The target is a bacterial UPF0033 domain-containing protein.

Target sequence: MASVKSDQVLDCKGDVCPMPILKTKRAMDSLTSGQVLEMVSTDPGSANDLLSWCERTGNAIVGKEESGGVFTYYVKKK

Starting antibody Fv, with its heavy (H:) and light (L:) chains each numbered sequentially: VH: QVQLQESGPGLVKPSETLSLTCTVSGFSIAKHGWHWVRQAPGKGLEWLGVIADGGWDNYNTPFTSRLTISVDTSKNQFSLKLSSVTAADTAVYYCARMYERYFPHWGQGTLVTVSS VL: EIVLTQSPDFQSVTPKEKVTITCRASQSVSNLLHWYQQKPDQSPKLLIKHASTLASGIPSRFSGSGSGTDFTLTINSLEAEDAATYYCQQGISHPFTFGQGTKLEIK

Co-folded model of the target and the binder:
């Protein structure tokens, strides 16, 4: 169980680059400052893509989890 | 089947802007990442950057101040502009589509020479 | 930036012999390491994806192995048409990078 609470879950399992990041960008449009998106991916490169996107947009990764090839990221909207 | 074709001037003067277009056929440009890769004569491959429709881009560090990649979904094209070119920018330029972190589709490549 | 170092840079080989090319990554790339063949005046052609999966239409004499940081491309029983430059590419992190290349020539 993640220690970080999320306001919205985005399931990107099975999606290939760039779809997890594009879906994250769209999902963030529905959130307000301080809210947390939980994005789930099976693409091993999503961590680096997401980090790069967050650095440029001002959003922050506030939690990460990995189990069995499934990666979960908690992204806080600026 | 996906086809990519580079187009643009083959000769560019130093200090000017190199401008190339990649036309994509057989596939919609939306929802994918579109890449530029170059290869200087006799040298290896150098990744320049990516654009995804929806406003996500990433550029290789040496190019962040000079490179712009943009997309035109109405023409199913994406383009590259590289400003302030020097002879070091002489290369074959490829457009490419990434899938599952590899490049299965490449354009034929276009040589751009930077010379007076 | 993840640096990919290939070995050897160049090799002159006799047809029907086995060829091994290595690619070492400066940090783990998981299985997101791919191999390309490039002949003069042509665009790169995908040979191996995800370390070990043969791309469509590629002859079975090509194979790939490895994970993490150490990867190998093998050509079992070299053909004359295999004379080319070979590149590895990592897909895990921006900027995406290629190895410096391995040029194979036929004796």
């Amino acid at each position: 169980m993640a220690s970080v609470k999320s306001d919205q879950v985005l399931d990107c399992k099975g999606d290939v680059c760039p779809m997890p990041i594009l879906k994250t960008k769209r999902a963030m449009d529905s959130l307000t400052s301080g809210q947390v998106l939980e994005m789930v991916s099976t693409d091993p490169g999503s961590a680096n893509d997401l980090l790069s996107w967050c650095e440029r947009t001002g959003n922050a990764i506030v939690g990460k989890e990995e189990s069995g090839g499934v990666f979960t990221y908690y992204v806080k909207k600026k | 089947q996906v086809q990519l074709q580079e187009s643009g001037p083959g000769l560019v003067k130093p200090s000017e802007t190199l401008s190339l277009t990649c036309t994509v056929s057989g596939f919609s440009i939306a929802k994918h990442g579109w890449h530029w890769v170059r290869q200087a004569p006799g040298k290896g491959l150098e990744w320049l950057g990516v654009i995804a429709d929806g406003g996500w881009d990433n550029y290789n560090t040496p190019f962040t101040s000079r490179l712009t990649i943009s997309v035109d979904t109405s023409k199913n094209q994406f383009s590259l502009k590289l400003s302030s070119v020097t002879a070091a920018d002489t290369a074959v330029y490829y457009c490419a589509r990434m899938y599952e972190r590899y490049f299965p589709h490449w354009g034929q490549g276009t040589l751009v020479t930077v010379s007076s | 930036e993840i640096v990919l170092t290939q070995s050897p840079d160049f090799q002159s080989v006799t047809p029907k012999e086995k060829v091994t090319i290595t690619c070492r990554a400066s940090q783990s790339v998981s299985n997101l390491l791919h191999w390309y063949q490039q002949k003069p005046d042509q665009s790169p052609k995908l040979l191996i994806k995800h370390a070990s999966t043969l791309a469509s239409g590629i002859p079975s004499r090509f194979s790939g192995s490895g994970s993490g940081t150490d990867f190998t491309l093998t050509i079992n029983s070299l053909e004359a048409e295999d004379a080319a430059t070979y590149y590895c590419q990592q897909g895990i992190s921006h900027p995406f990078t290629f190895g410096q290349g391995t040029k194979l020539e036929i004796k």

All structures and binding effects described here are computed rather than measured, and may be mistaken.

## Variant 1: H:E100R and L:S30L

Together, H:E100R and L:S30L are predicted to strengthen binding. In CDR-H3, arginine rests against target V16, which glutamate only grazed, perhaps because its longer aliphatic stem suits valine. In CDR-L1, leucine just reaches target P44, where serine had no stable contact. Neither mutation can be credited alone, and both are carried forward.

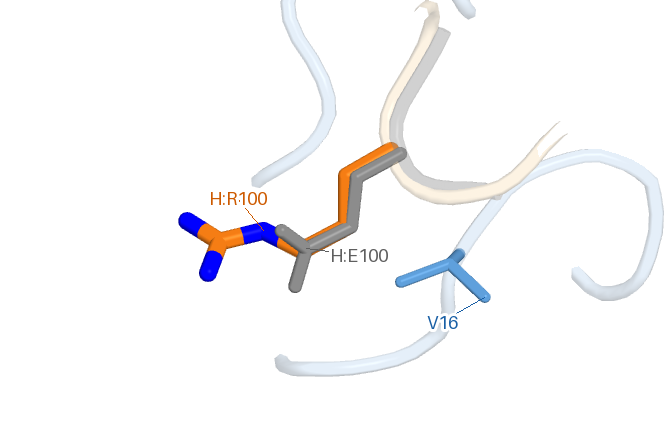
H:E100R beside target V16, with the old side chain in gray, the new one in orange and the target in blue. Only one of the repeated predictions is pictured each time, with dashes for its possible hydrogen bonds; the text follows the consensus of the predictions, so the two can differ.

## Variant 2: H:R101S

With H:R101S, the antibody is far less likely to bind, by the model. This CDR-H3 arginine forms salt bridges with target D43 and D49, lies against C17 and G45, and hydrogen-bonds to the G45 backbone. Serine is presumably too short and lacks the charge for this role. The variant cannot be placed reliably, and arginine stays.

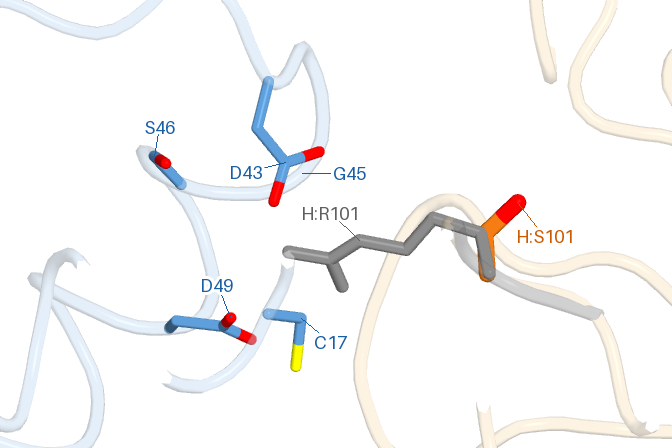
H:R101S, superimposed on the earlier design's pose, with target C17, D43, G45, S46 and D49.

## Variant 3: H:P104D

H:P104D is predicted to be harmless. Neither residue holds a contact with the target from this part of CDR-H3, which may explain the tolerance. Elsewhere, H:A52 loses its packing against target L22 at no evident cost. Proline is retained.

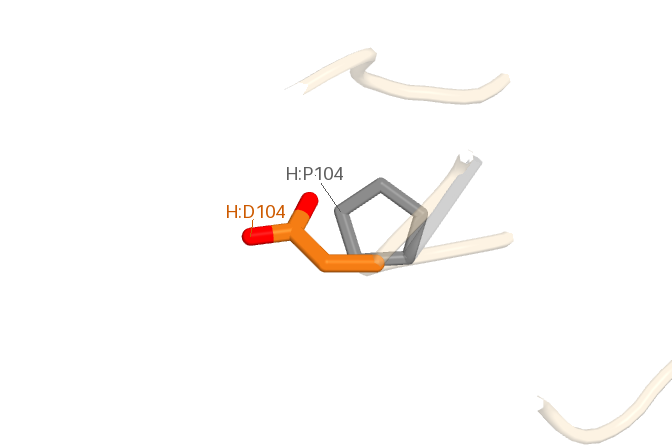
H:P104D, with no target residue near enough to draw.

## Variant 4: H:R101Y

H:R101Y is predicted to weaken binding greatly, and is set aside. No dependable binding mode emerges. Tyrosine is large and can donate a hydrogen bond, but it cannot form arginine's salt bridges to target D43 and D49, so bulk alone appears insufficient.

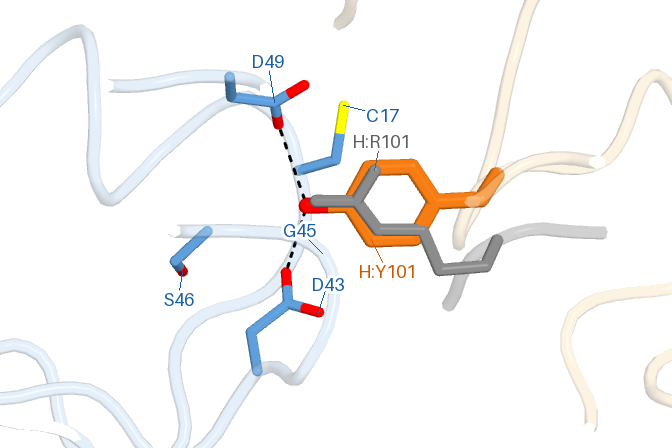
H:R101Y with target C17, D43, G45, S46 and D49.

## Variant 5: L:L30V

L:L30V leaves predicted binding about the same. The shorter valine gives up leucine's glancing contact with target P44, suggesting that this CDR-L1 contact contributes little. The best design so far keeps leucine.

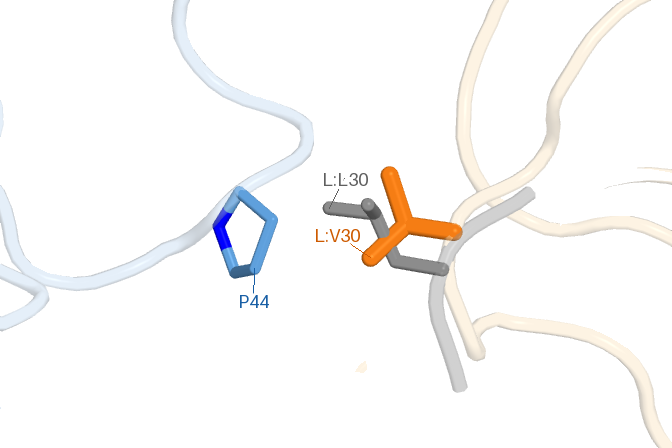
L:L30V near target P44.

## Variant 6: H:R101K

The H:R101K variant is predicted to bind far more weakly. Although lysine preserves the positive charge, the model finds no convincing complex. The likely difference is arginine's flat guanidinium group, which donates hydrogen bonds in several directions and can engage target D43, D49 and the G45 backbone together. Arginine is kept.

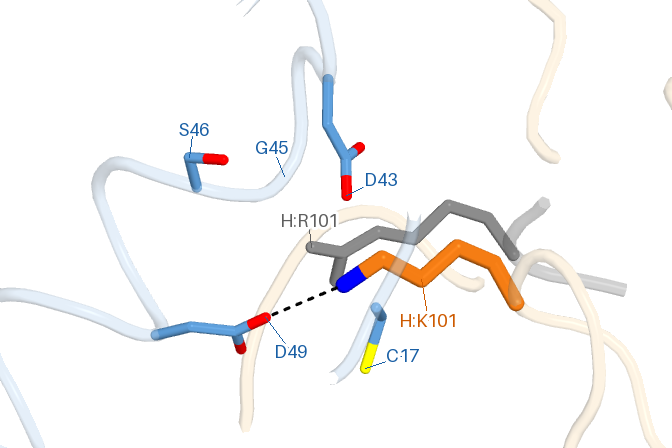
H:R101K with target C17, D43, G45, S46 and D49.

## Variant 7: H:M98L

H:M98L is predicted to be helpful. Methionine at this CDR-H3 position has no lasting target contact, whereas leucine packs against target C17. Its branched, less flexible side chain may fit better beside the nonpolar cysteine. The gain comes despite the loss of the hydrogen bond from L:H94 to target D49, and the mutation is carried forward.

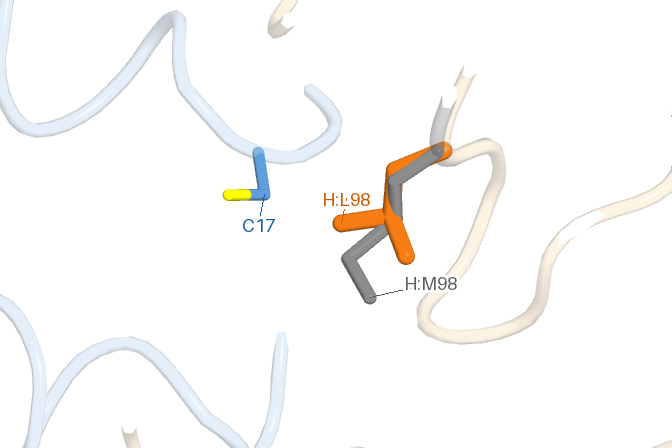
H:M98L beside target C17.

## Variant 8: H:N58H

By the model, H:N58H leaves the antibody about as likely to bind. In CDR-H2, both asparagine and histidine only brush target S52 and R56. Elsewhere, L:H94 regains its hydrogen bond to target D49 while H:W56 stops packing against that residue, changes that may offset each other. Asparagine remains.

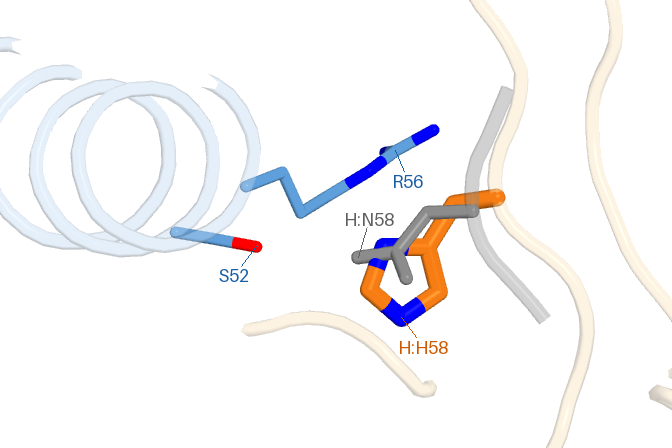
H:N58H with target S52 and R56.

## Variant 9: H:G33L and H:R101Y

Combining H:G33L with H:R101Y is predicted to be very harmful. The CDR-H1 glycine lightly touches target P18 and the arginine bridges target D43 and D49, but their replacements yield no reliable pose. Because H:R101Y is already severely damaging alone, the effect of the leucine cannot be judged. Neither is kept.

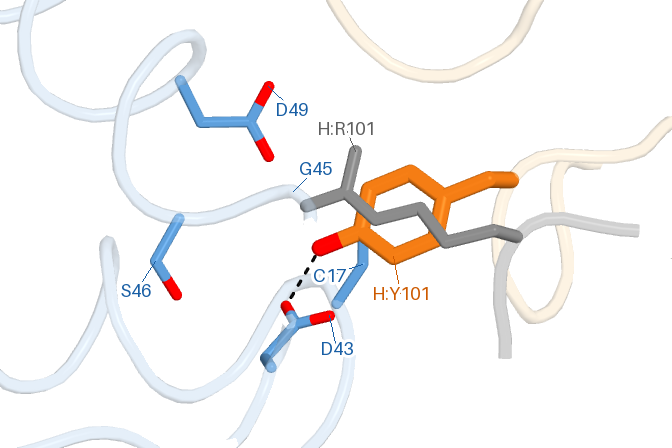
H:R101Y in the double variant, with target C17, D43, G45, S46 and D49.

## Variant 10: H:D57E and H:L98Y

The pair H:D57E and H:L98Y makes binding far less likely, by the model. Beforehand, H:D57 in CDR-H2 holds target R56 through a salt bridge and a backbone hydrogen bond, and H:L98 sits against target C17. Afterwards the binding mode is uncertain. The longer glutamate might misplace the charge, or tyrosine might crowd C17, but the effects cannot be separated. Both mutations are dropped.

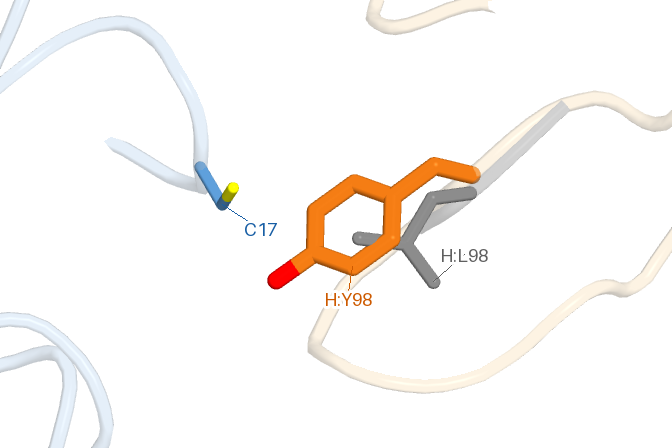
H:L98Y, superimposed on the earlier design's pose, beside target C17.

## Variant 11: H:D57G

H:D57G is predicted to weaken binding. Glycine preserves the backbone hydrogen bond to target R56 but has no carboxylate for the salt bridge. The charge pair therefore seems to matter, although added loop flexibility could also contribute. Aspartate stays.

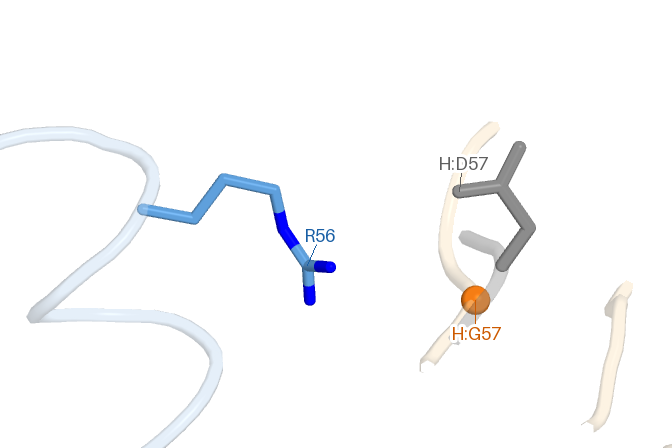
H:D57G beside target R56.

## Variant 12: H:I29L

The H:I29L variant is predicted to bind more tightly and becomes the best design so far. Neither side chain at this CDR-H1 position makes a persistent target contact, so the contacts do not explain the gain. An indirect effect on the shape of the loop is possible.

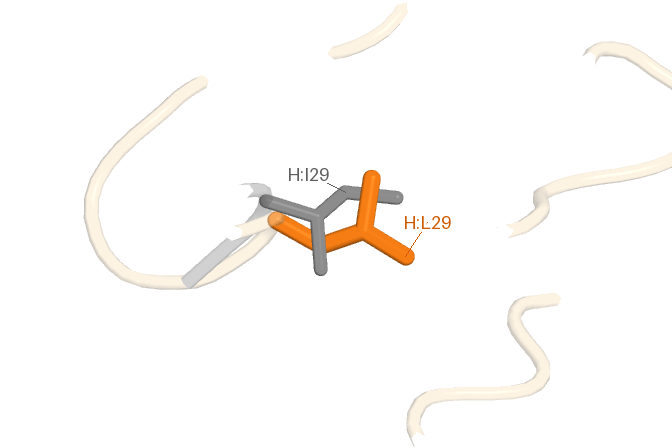
H:I29L, with no target residue close enough to show.

## Variant 13: H:Y99F and L:I92P

H:Y99F with L:I92P is predicted to be harmful. In CDR-H3, phenylalanine only skims target V16, against which tyrosine packed. In CDR-L3, the backbone hydrogen bond from L:I92 to target N48 gives way to faint contacts with G45 and N48, possibly because proline constrains the loop. A new backbone hydrogen bond from L:H94 to N48 apparently fails to compensate. Either mutation could be responsible, and neither is retained.

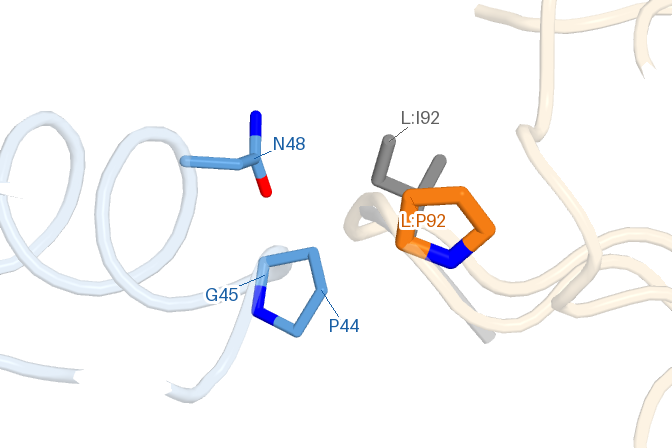
L:I92P with target P44, G45 and N48.

## Variant 14: H:G54D

H:G54D makes the antibody less likely to bind, by the model. In the best design so far, this CDR-H2 glycine has only marginal contact with target L22 and K25. Aspartate gains a backbone hydrogen bond to K25 and a salt bridge with target R26, so the contacts do not account for the decline. Glycine is kept.

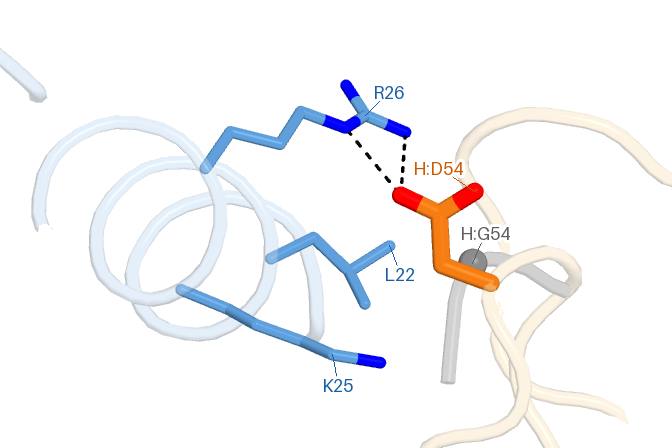
H:G54D with target L22, K25 and R26.

## Variant 15: H:G33W

H:G33W is predicted to weaken binding sharply. Where glycine merely grazed target P18, tryptophan presses against C17, P18 and D49. Meanwhile H:W56 loses its packing on target P18 and gains target W53, and H:G54 gains a backbone hydrogen bond to target K25. The large ring probably disturbs an already well-filled region, and it is not adopted.

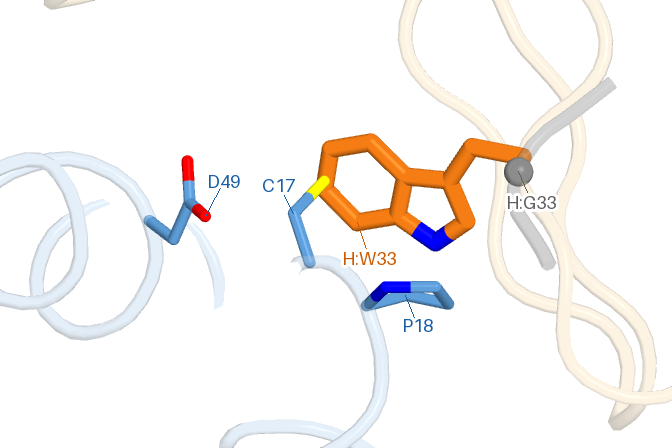
H:G33W with target C17, P18 and D49.

## Variant 16: H:G54R

The H:G54R variant is predicted to bind more weakly. Arginine loses even glycine's slight contact with target L22 and K25. Repulsion from target K25 and R26 is conceivable, but aspartate is also unfavorable here, so a simpler inference is that the loop prefers the backbone freedom of glycine, which remains.

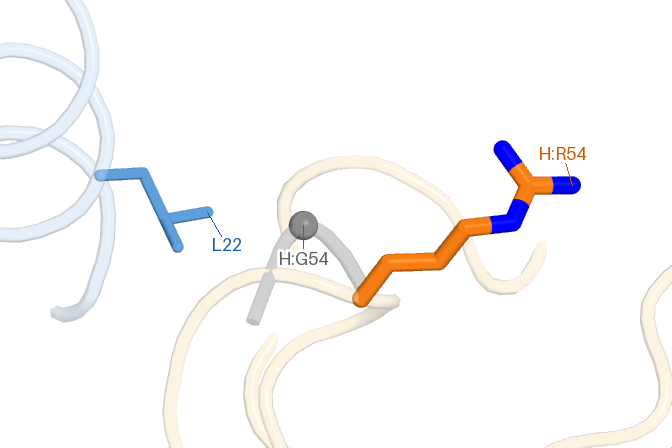
H:G54R near target L22.

## The best design and what the target favors

The best design overall is variant 12, which carries H:I29L, H:M98L, H:E100R and L:S30L. By the model, it is far more likely to bind than the starting antibody, and its interface is predicted with confidence.

Final sequence: VH: QVQLQESGPGLVKPSETLSLTCTVSGFSLAKHGWHWVRQAPGKGLEWLGVIADGGWDNYNTPFTSRLTISVDTSKNQFSLKLSSVTAADTAVYYCARLYRRYFPHWGQGTLVTVSS VL: EIVLTQSPDFQSVTPKEKVTITCRASQSVLNLLHWYQQKPDQSPKLLIKHASTLASGIPSRFSGSGSGTDFTLTINSLEAEDAATYYCQQGISHPFTFGQGTKLEIK

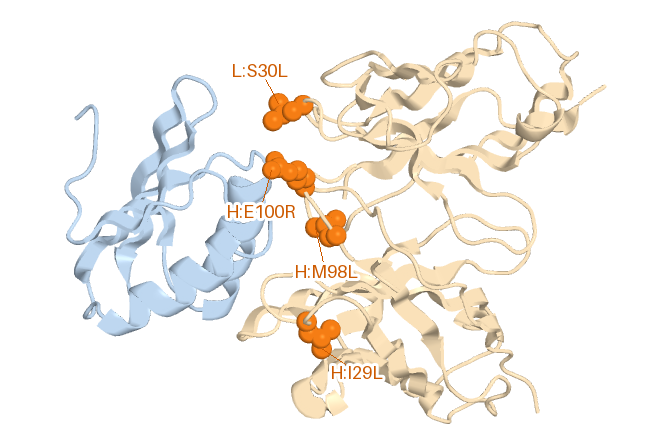
The final complex, with the target in pale blue, the antibody in pale orange and the side chains that differ from the start as orange spheres.

Above all, the predictions favor arginine at H:101, joining target D43, D49 and G45; serine, tyrosine and even lysine do not substitute. They also favor aspartate at H:57, opposite target R56. The largely nonpolar target stretch from V16 to L22 calls for close packing: H:L98 against C17, H:Y99 and H:R100 against V16, and, although untested by mutation, H:W56 against C17, P18 and I21, H:A52 against P18 and L22, and H:K31 against M19. The light chain meets target N48 through L:I92 and L:S93.

Leucine is preferred at H:29 for reasons the contacts do not reveal, while H:58, H:104 and L:30 tolerate histidine, aspartate and valine, respectively. The predictions argue against bulk at H:33, against either charge in place of glycine at H:54, and against the pairs H:D57E with H:L98Y and H:Y99F with L:I92P. At both glycine positions, additional contacts can accompany weaker predicted binding, so the smallest residue is the favored choice.